# Mutations in a minibinder against a Gymnopilus junonius RlpA-like protein

Target sequence: MHKAIINYLTLVLLLATLSSASALTLRRDGHLVDLESRSVPQAIDARATNARLSFYNGDGKIGSCGVPVSNTGFTVALNPSQWSNGAHCFQLIIIEYNGKAVQAQITDQCPGCPFNGLALTPGLFQFFAPLSDGVISGSWFTQNGTSI

Starting binder sequence: SDEELVLLIYDFFMEIYNQLVINTDLTFDEMNFLMKAIHEAYLKLKKNPKDAEKVIREVMEEFIKMLLKKGAPEAFKKFKEIVRKFIEKLEQL

In silico complex, binder last:
């Protein structure tokens, strides 16, 4: 089983390396998601501002939405006041901090988080700030601008 | 163990997805599609870990299609790094 997977992925690497000279001519520059160019409505009233953004180690444990929480996935744990009995599981949000923005998915509940608070995976937190910052204050909103 | 393998595969898929989000201009529909595929893959693997190779091929096909569609050299570079790292992890199991 592992050998078959390794053989397949080795082939994928080989093909990706051989075709990279050709595929690279179809360029789009990689950069952060530009929230100003997104079509998501800017509903100021629905925006969570001054939100406490912390991090936690999911360590592959099953979160409150029924899927594993990795330490690298761009996912969040939602505070209990906004949990709504799991109604927001898998919902995409946009998180903004210090001129950076990225989409993340709600996959867990954070019992210790205050209203508007999120606990990010370490990988997602590191997109915004070093883990040594511990906690940051940012904003977030939903894909369609509705309140959670 | 089978449980350990399933979690490594899920983490591997999420790492690739993260680089697509960072380095390409995925639409919300594209993000929803890929996340749905990853979560469905997890459920399939939890039910039958013996399908790991099949599930990996199916999800990788969608990632490769998206990488080719977006034409993002930095995303391709990160994709190769993630795949190489995952092979190393599998060799240690």
């Amino acid at each position: 089983m592992h050998k078959a997977i390794i053989n397949y992925l080795t082939l994928v690497l080989l093909l990706a390396t051989l075709s990279s000279a050709s595929a690279l001519t179809l360029r789009r520059d990689g950069h952060l998601v530009d929230l100003e160019s997104r079509s998501v409505p800017q509903a100021i009233d629905a925006r969570a501002t001054n939100a406490r953004l912390s991090f936690y180690n999911g360590d592959g444990k099953i979160g409150s939405c029924g899927v594993p929480v990795s330490n690298t996935g761009f996912t969040v744990a939602l505070n209990p006041s906004q949990w709504s009995n799991g109604a927001h599981c898998f919902q995409l949000i946009i998180i903004e901090y210090n001129g950076k923005a990225v989409q993340a998915q709600i996959t867990d509940q954070c019992p210790g988080c205050p209203f508007n608070g999120l606990a990010l995976t370490p990988g997602l937190f590191q997109f915004f700030a070093p883990l040594s910052d511990g906690v940051i204050s940012g904003s977030w909103f939903t894909q369609n601008g509705t309140s959670i | 163990s089978d449980e350990e393998l399933v979690l490594l595969i899920y983490d591997f898929f999420m790492e690739i997805y993260n680089q697509l989000v960072i380095n390409t201009d995925l639409t919300f529909d594209e993000m929803n599609f890929l996340m749905k595929a990853i979560h469905e893959a997890y459920l399939k693997l939890k039910k039958n870990p013996k399908d790991a190779e099949k599930v990996i091929r199916e999800v990788m096909e969608e990632f490769i299609k998206m990488l080719l569609k977006k034409g993002a050299p930095e995303a391709f570079k990160k994709f190769k790094e993630i795949v190489r790292k995952f092979i190393e992890k599998l060799e240690q199991l």

The target is the RlpA-like protein double-psi beta-barrel domain-containing protein of Gymnopilus junonius, or possibly one domain of it. The binder has 93 residues and four helices. Helices 1 and 2 meet a largely strand-and-loop surface, where target P68, F74 and F90 lie among polar groups such as T72, Q103 and Q105. Helices 3 and 4 lie against the target's N-terminal helix and its hydrophobic I5, Y8, L9, V12 and L13.

All structures and binding changes described here are computed predictions, not experimental observations.

## Round 1: L7K, F12Y and R57E

Predicted binding is reduced when L7K, F12Y and R57E are made in the starting design. Beforehand, binder L7 rests on target P68, F12 grazes target L9, and R57 lies against target Y8. The mutant cannot be placed reliably, so its contacts are unknown. A charge beside proline or a shorter side chain beside tyrosine may spoil the packing, but neither is tested alone. The starting design is kept.

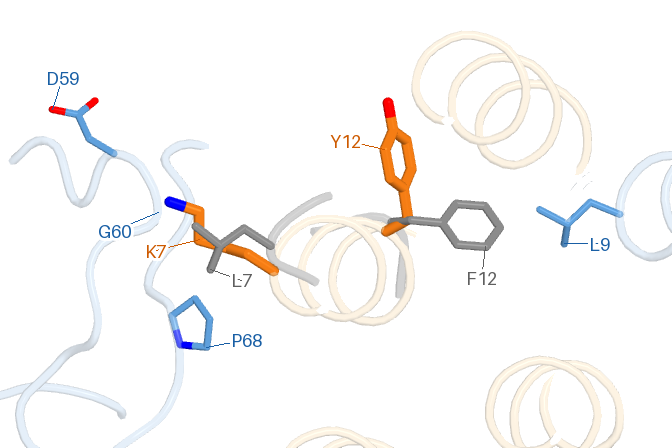
Binder L7K and F12Y near target L9, D59, G60 and P68, with old side chains gray, new ones orange and target residues blue. Dashes in these pictures mark polar contacts in a single prediction; the discussion ignores those that don't recur across predictions.

## Round 2: L5F and K80V

With L5F and K80V, predicted binding is improved. Binder F5 covers target M1 and H2, as the leucine does. V80 keeps the contact with target L13 but no longer reaches A16. Elsewhere, binder E53 gains target I5 and binder I64 gains target V12, while binder D11 loses its hydrogen bond to target T72 and binder I87 leaves target I6. The broader aromatic surface or the nonpolar valine could suit the target helix. Both mutations are carried forward.

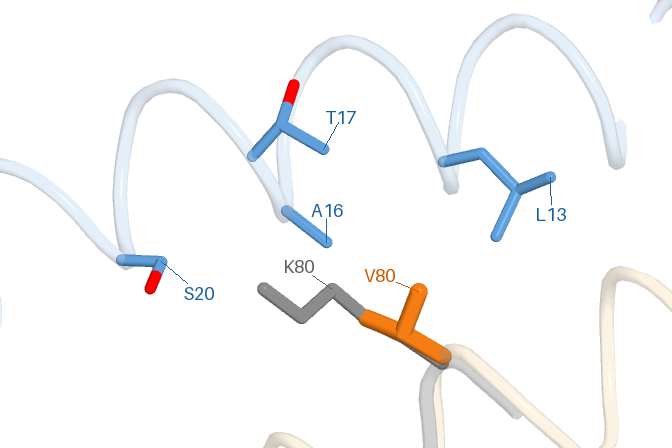
Binder K80V with target L13, A16, T17 and S20.

## Round 3: M35S and V80K

The variant with M35S and V80K is expected to be a weaker binder than the best design so far. In helix 2, S35 replaces methionine's packing against target Q105 with a hydrogen bond, and K80 regains target A16. Binder V21 picks up target Q103, while binder F28 loses target I94. The hydrogen bond may not repay the lost bulk, although this round cannot separate the mutations. Neither is kept.

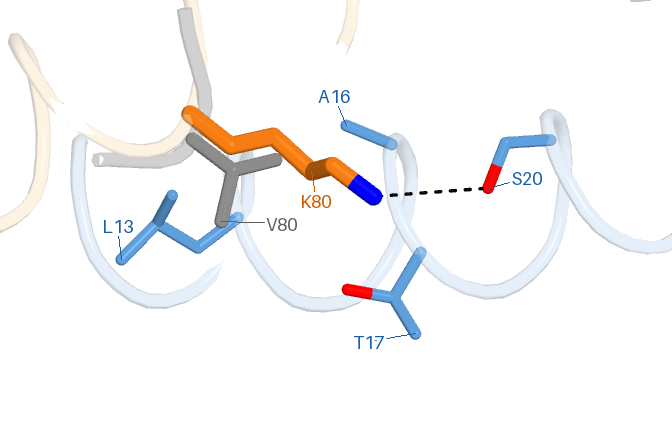
Binder V80K with target L13, A16, T17 and S20.

## Round 4: N32F and R57A

N32F and R57A together give weaker predicted binding. Binder N32 only skims target F90 and L92, and R57 packs against target Y8; the mutant has no dependable modelled position. Phenylalanine might crowd its site, or alanine might leave the tyrosine uncovered. Round 1 also replaces R57, which hints that its long side chain matters. Both mutations are dropped.

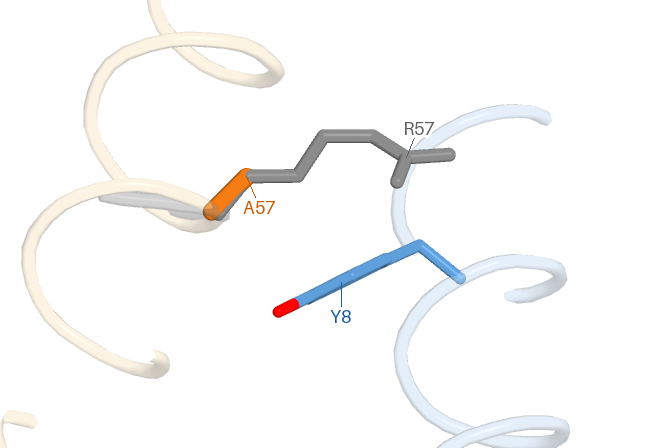
Binder R57A beside target Y8.

## Round 5: M31S

M31S alone makes predicted binding much stronger. Binder M31, in helix 2, packs against target L92 and Q103, whereas S31 hydrogen-bonds to Q103. The backbone of binder L26 also gains a hydrogen bond to that glutamine, although binder D25 loses a salt bridge with target R28. The small hydroxyl side chain probably gives the glutamine's amide a partner and lets the neighbouring binder loop approach. This becomes the best design so far.

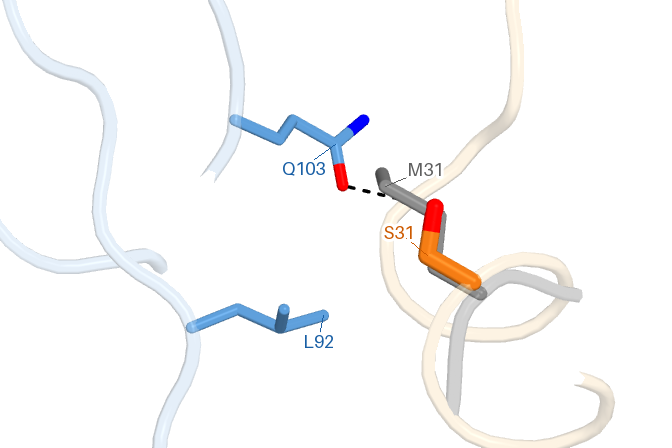
Binder M31S with target L92 and Q103.

## Round 6: V80K

Predicted binding is essentially unchanged by V80K. Binder K80 retains target L13, adds A16 and hydrogen-bonds to S20, without evident benefit. Because this isolates position 80, it suggests that L5F drives the gain in round 2 and M35S the loss in round 3, though the surrounding sequence now differs. V80 stays.

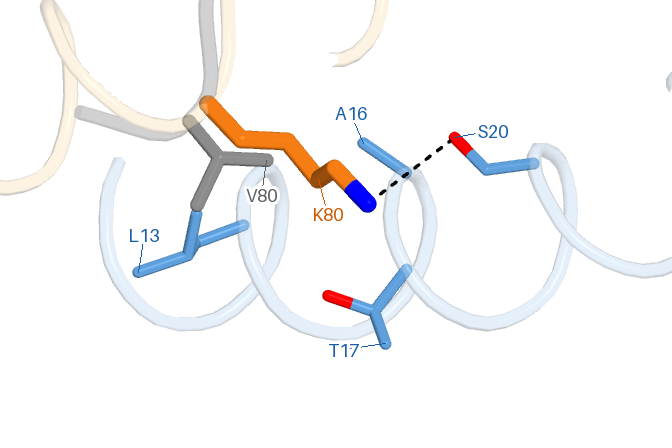
Binder V80K beside target L13, A16, T17 and S20.

## Round 7: E15Q, N23H and L93Q

Combining E15Q, N23H and L93Q yields what is expected to be a stronger binder. Binder Q15, like the glutamate, only brushes target T72. H23 comes lightly against target D29 and H31, where asparagine has no lasting contact, and Q93 loosens the binder's packing against target H2. Binder D11 recovers its hydrogen bond to target T72. Removing a nearby negative charge may help that bond, but no mutation can be credited individually. All three are carried forward.

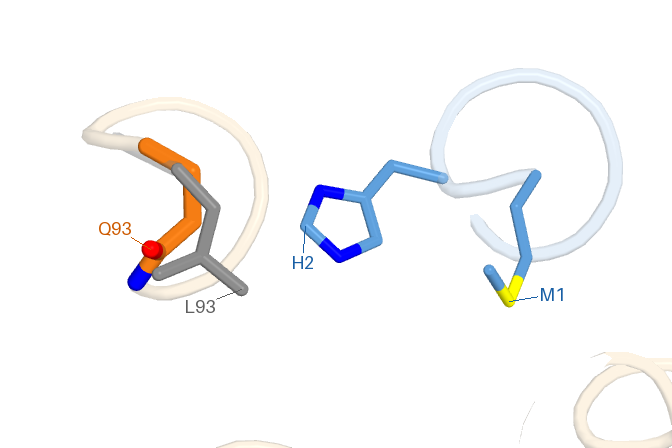
Binder L93Q with target M1 and H2.

## Round 8: M14L and K78E

M14L and K78E leave predicted binding about the same. Binder L14 sits on target G73 just as methionine does, so either hydrophobic side chain seems able to cover the glycine. Binder position 78 makes no persistent target contact with either charge. The pair is not adopted.

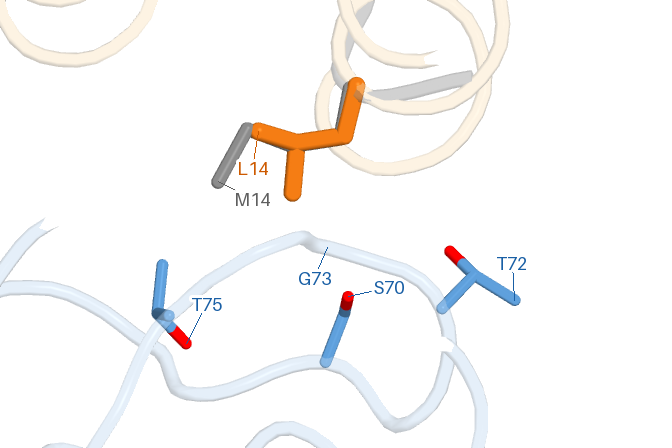
Binder M14L with target S70, T72, G73 and T75.

## Round 9: I22L, A52M and V80G

After I22L, A52M and V80G, predicted binding is little changed. Binder L22 preserves the packing against target F74 and F127, M52 engages target I5 more fully than alanine, and G80 gives up most contact with target L13. Target Q103 exchanges its hydrogen bond to binder L26 for one to binder Y17. Binder F76 gains target S19 and S20, while binder F12 and E53 lose target L9 and A4, respectively. Gains and losses may cancel, and the best design so far stands.

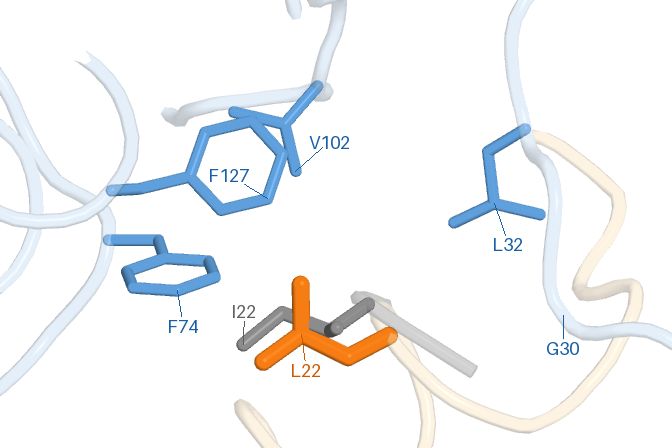
Binder I22L with target F74, V102 and F127.

## Round 10: T27L

The T27L variant is expected to bind about as well as the best design so far. This binder loop position scarcely reaches target Q103 with either side chain, so the added hydrophobic surface probably has little to cover. Binder F76 gains target A16 with no apparent effect. T27 is retained.

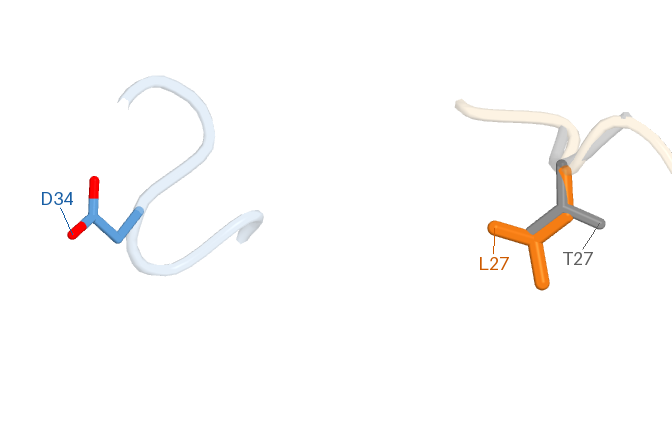
Binder T27L near target D34.

## Round 11: I56T and L90M

I56T with L90M makes no clear difference to predicted binding. Binder I56 packs against target I5 and Y8, while the smaller, polar threonine only grazes I5. M90 holds target H2 and I6 but loses I5. Binder V80 also leaves target L13 as binder F76 gains target A16. This face appears to tolerate some thinning of its packing. Neither mutation is kept.

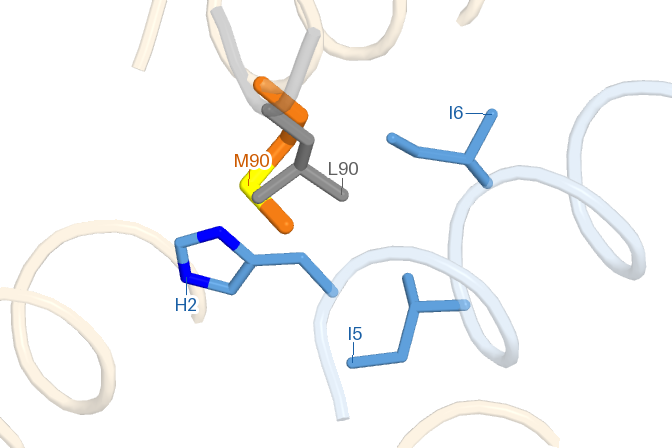
Binder L90M with target H2, I5 and I6.

## Round 12: D11L and V83W

Predicted binding is greatly reduced by D11L and V83W. In the best design so far, binder D11 hydrogen-bonds to target T72 and V83 fits against target L9 and L13. No trustworthy complex emerges for the mutant. Leucine cannot make that hydrogen bond, and tryptophan may be too large to fit between the helices, so either could be responsible. Both are discarded.

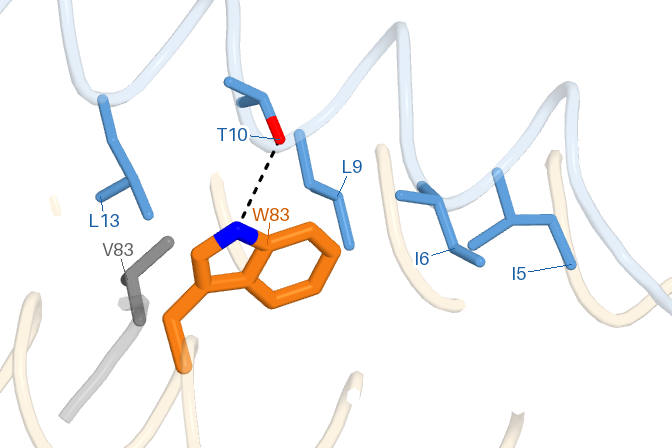
Binder V83W with target I5, I6, L9, T10 and L13.

## Round 13: M35R, F86L and E91H

The design bearing M35R, F86L and E91H is expected to be a far weaker binder. Before mutation, binder M35 packs against target Q105, F86 covers target L9, and E91 hardly meets target I6. The new arrangement is too uncertain to interpret. A loss on replacing M35 would agree with round 3, though reduced cover of target L9 could also contribute. None is carried forward.

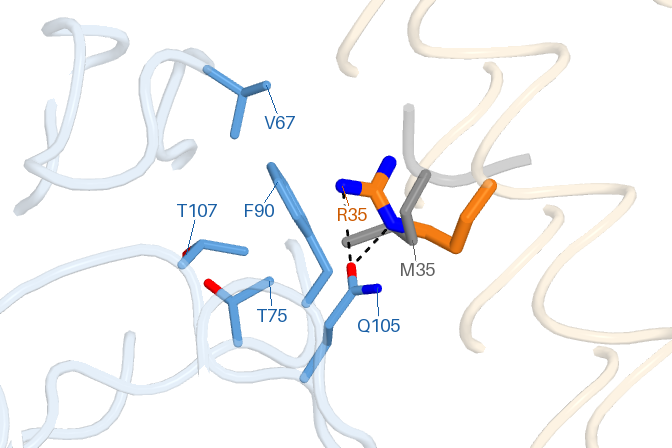
Binder M35R with target V67, T75, F90, Q105 and T107.

## Round 14: A72E and E91Q

With A72E and E91Q, predicted binding stays level. Binder loop position 72 has no stable target contact before or after, and Q91 remains at the fringe of target I6. Charge seems to matter little here, which makes E91H a less likely cause of the preceding loss. The pair is set aside.

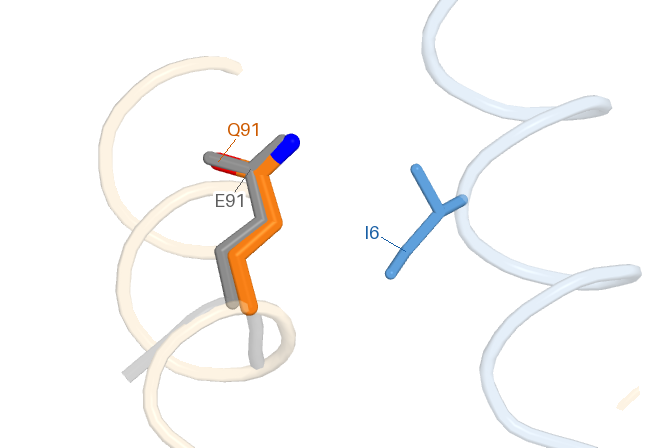
Binder E91Q beside target I6.

## Round 15: Y17F, I56L and L90M

Predicted binding is effectively unchanged with Y17F, I56L and L90M. Binder F17 loses tyrosine's faint contact with target L92 and Q103. L56 keeps target I5 and Y8 and adds L9, while M90 retains target H2, I5 and I6. Binder A52 and F76 gain target M1 and A16, respectively. The extra contacts bring no evident benefit, perhaps because the target helix is already well covered. The mutations are not retained.

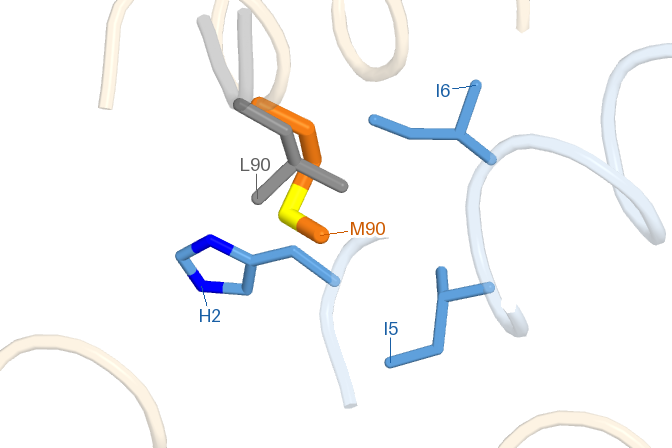
Binder L90M beside target H2, I5 and I6.

## The design with L5F, E15Q, N23H, M31S, K80V and L93Q

The best design overall comes from round 7, and its predicted binding is much stronger than that of the starting design. Its interface is modelled with confidence.

Final binder sequence: SDEEFVLLIYDFFMQIYNQLVIHTDLTFDESNFLMKAIHEAYLKLKKNPKDAEKVIREVMEEFIKMLLKKGAPEAFKKFVEIVRKFIEKLEQQ

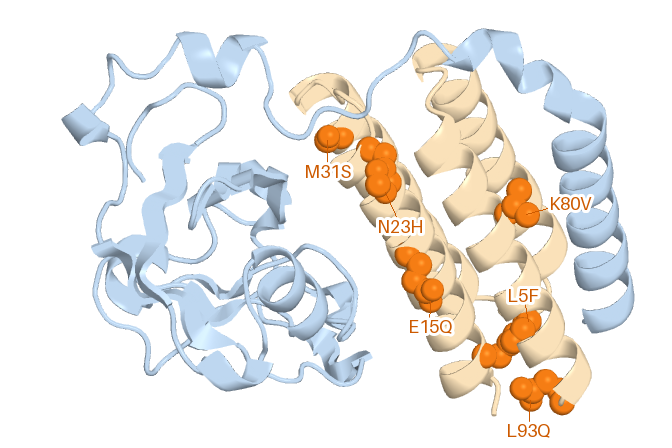
The whole final complex, with the target pale blue, the binder pale orange and side chains that differ from the start as orange spheres.

## What the target wants from a binder

On the strand-and-loop surface, the predictions favor well-placed hydrogen bonds amid hydrophobic packing. The clearest case is a small polar serine at binder position 31, which joins the L26 backbone in bonding to target Q103. Binder D11 bonds to target T72, N18 to the backbone of target T72 and F74, Y10 to the backbone of target P68, and H39 to target Q105. Around them, binder L7, M14, I22, F28, M35 and Y42 supply nonpolar or aromatic surface, with leucine apparently tolerated at 14 and 22.

Along the target's N-terminal helix, the predictions favor a hydrophobic face formed by binder I56, M60, I64, F79, V83, F86, I87 and L90, probably helped by an aromatic residue at 5. Binder positions 56, 80 and 90 accept some variation, and extra contacts there do not by themselves strengthen predicted binding.

The predictions argue against serine or arginine in place of binder M35, replacing R57, and pairing the loss of D11 with a bulky residue at 83. Each caution is an inference from mutations made in combination.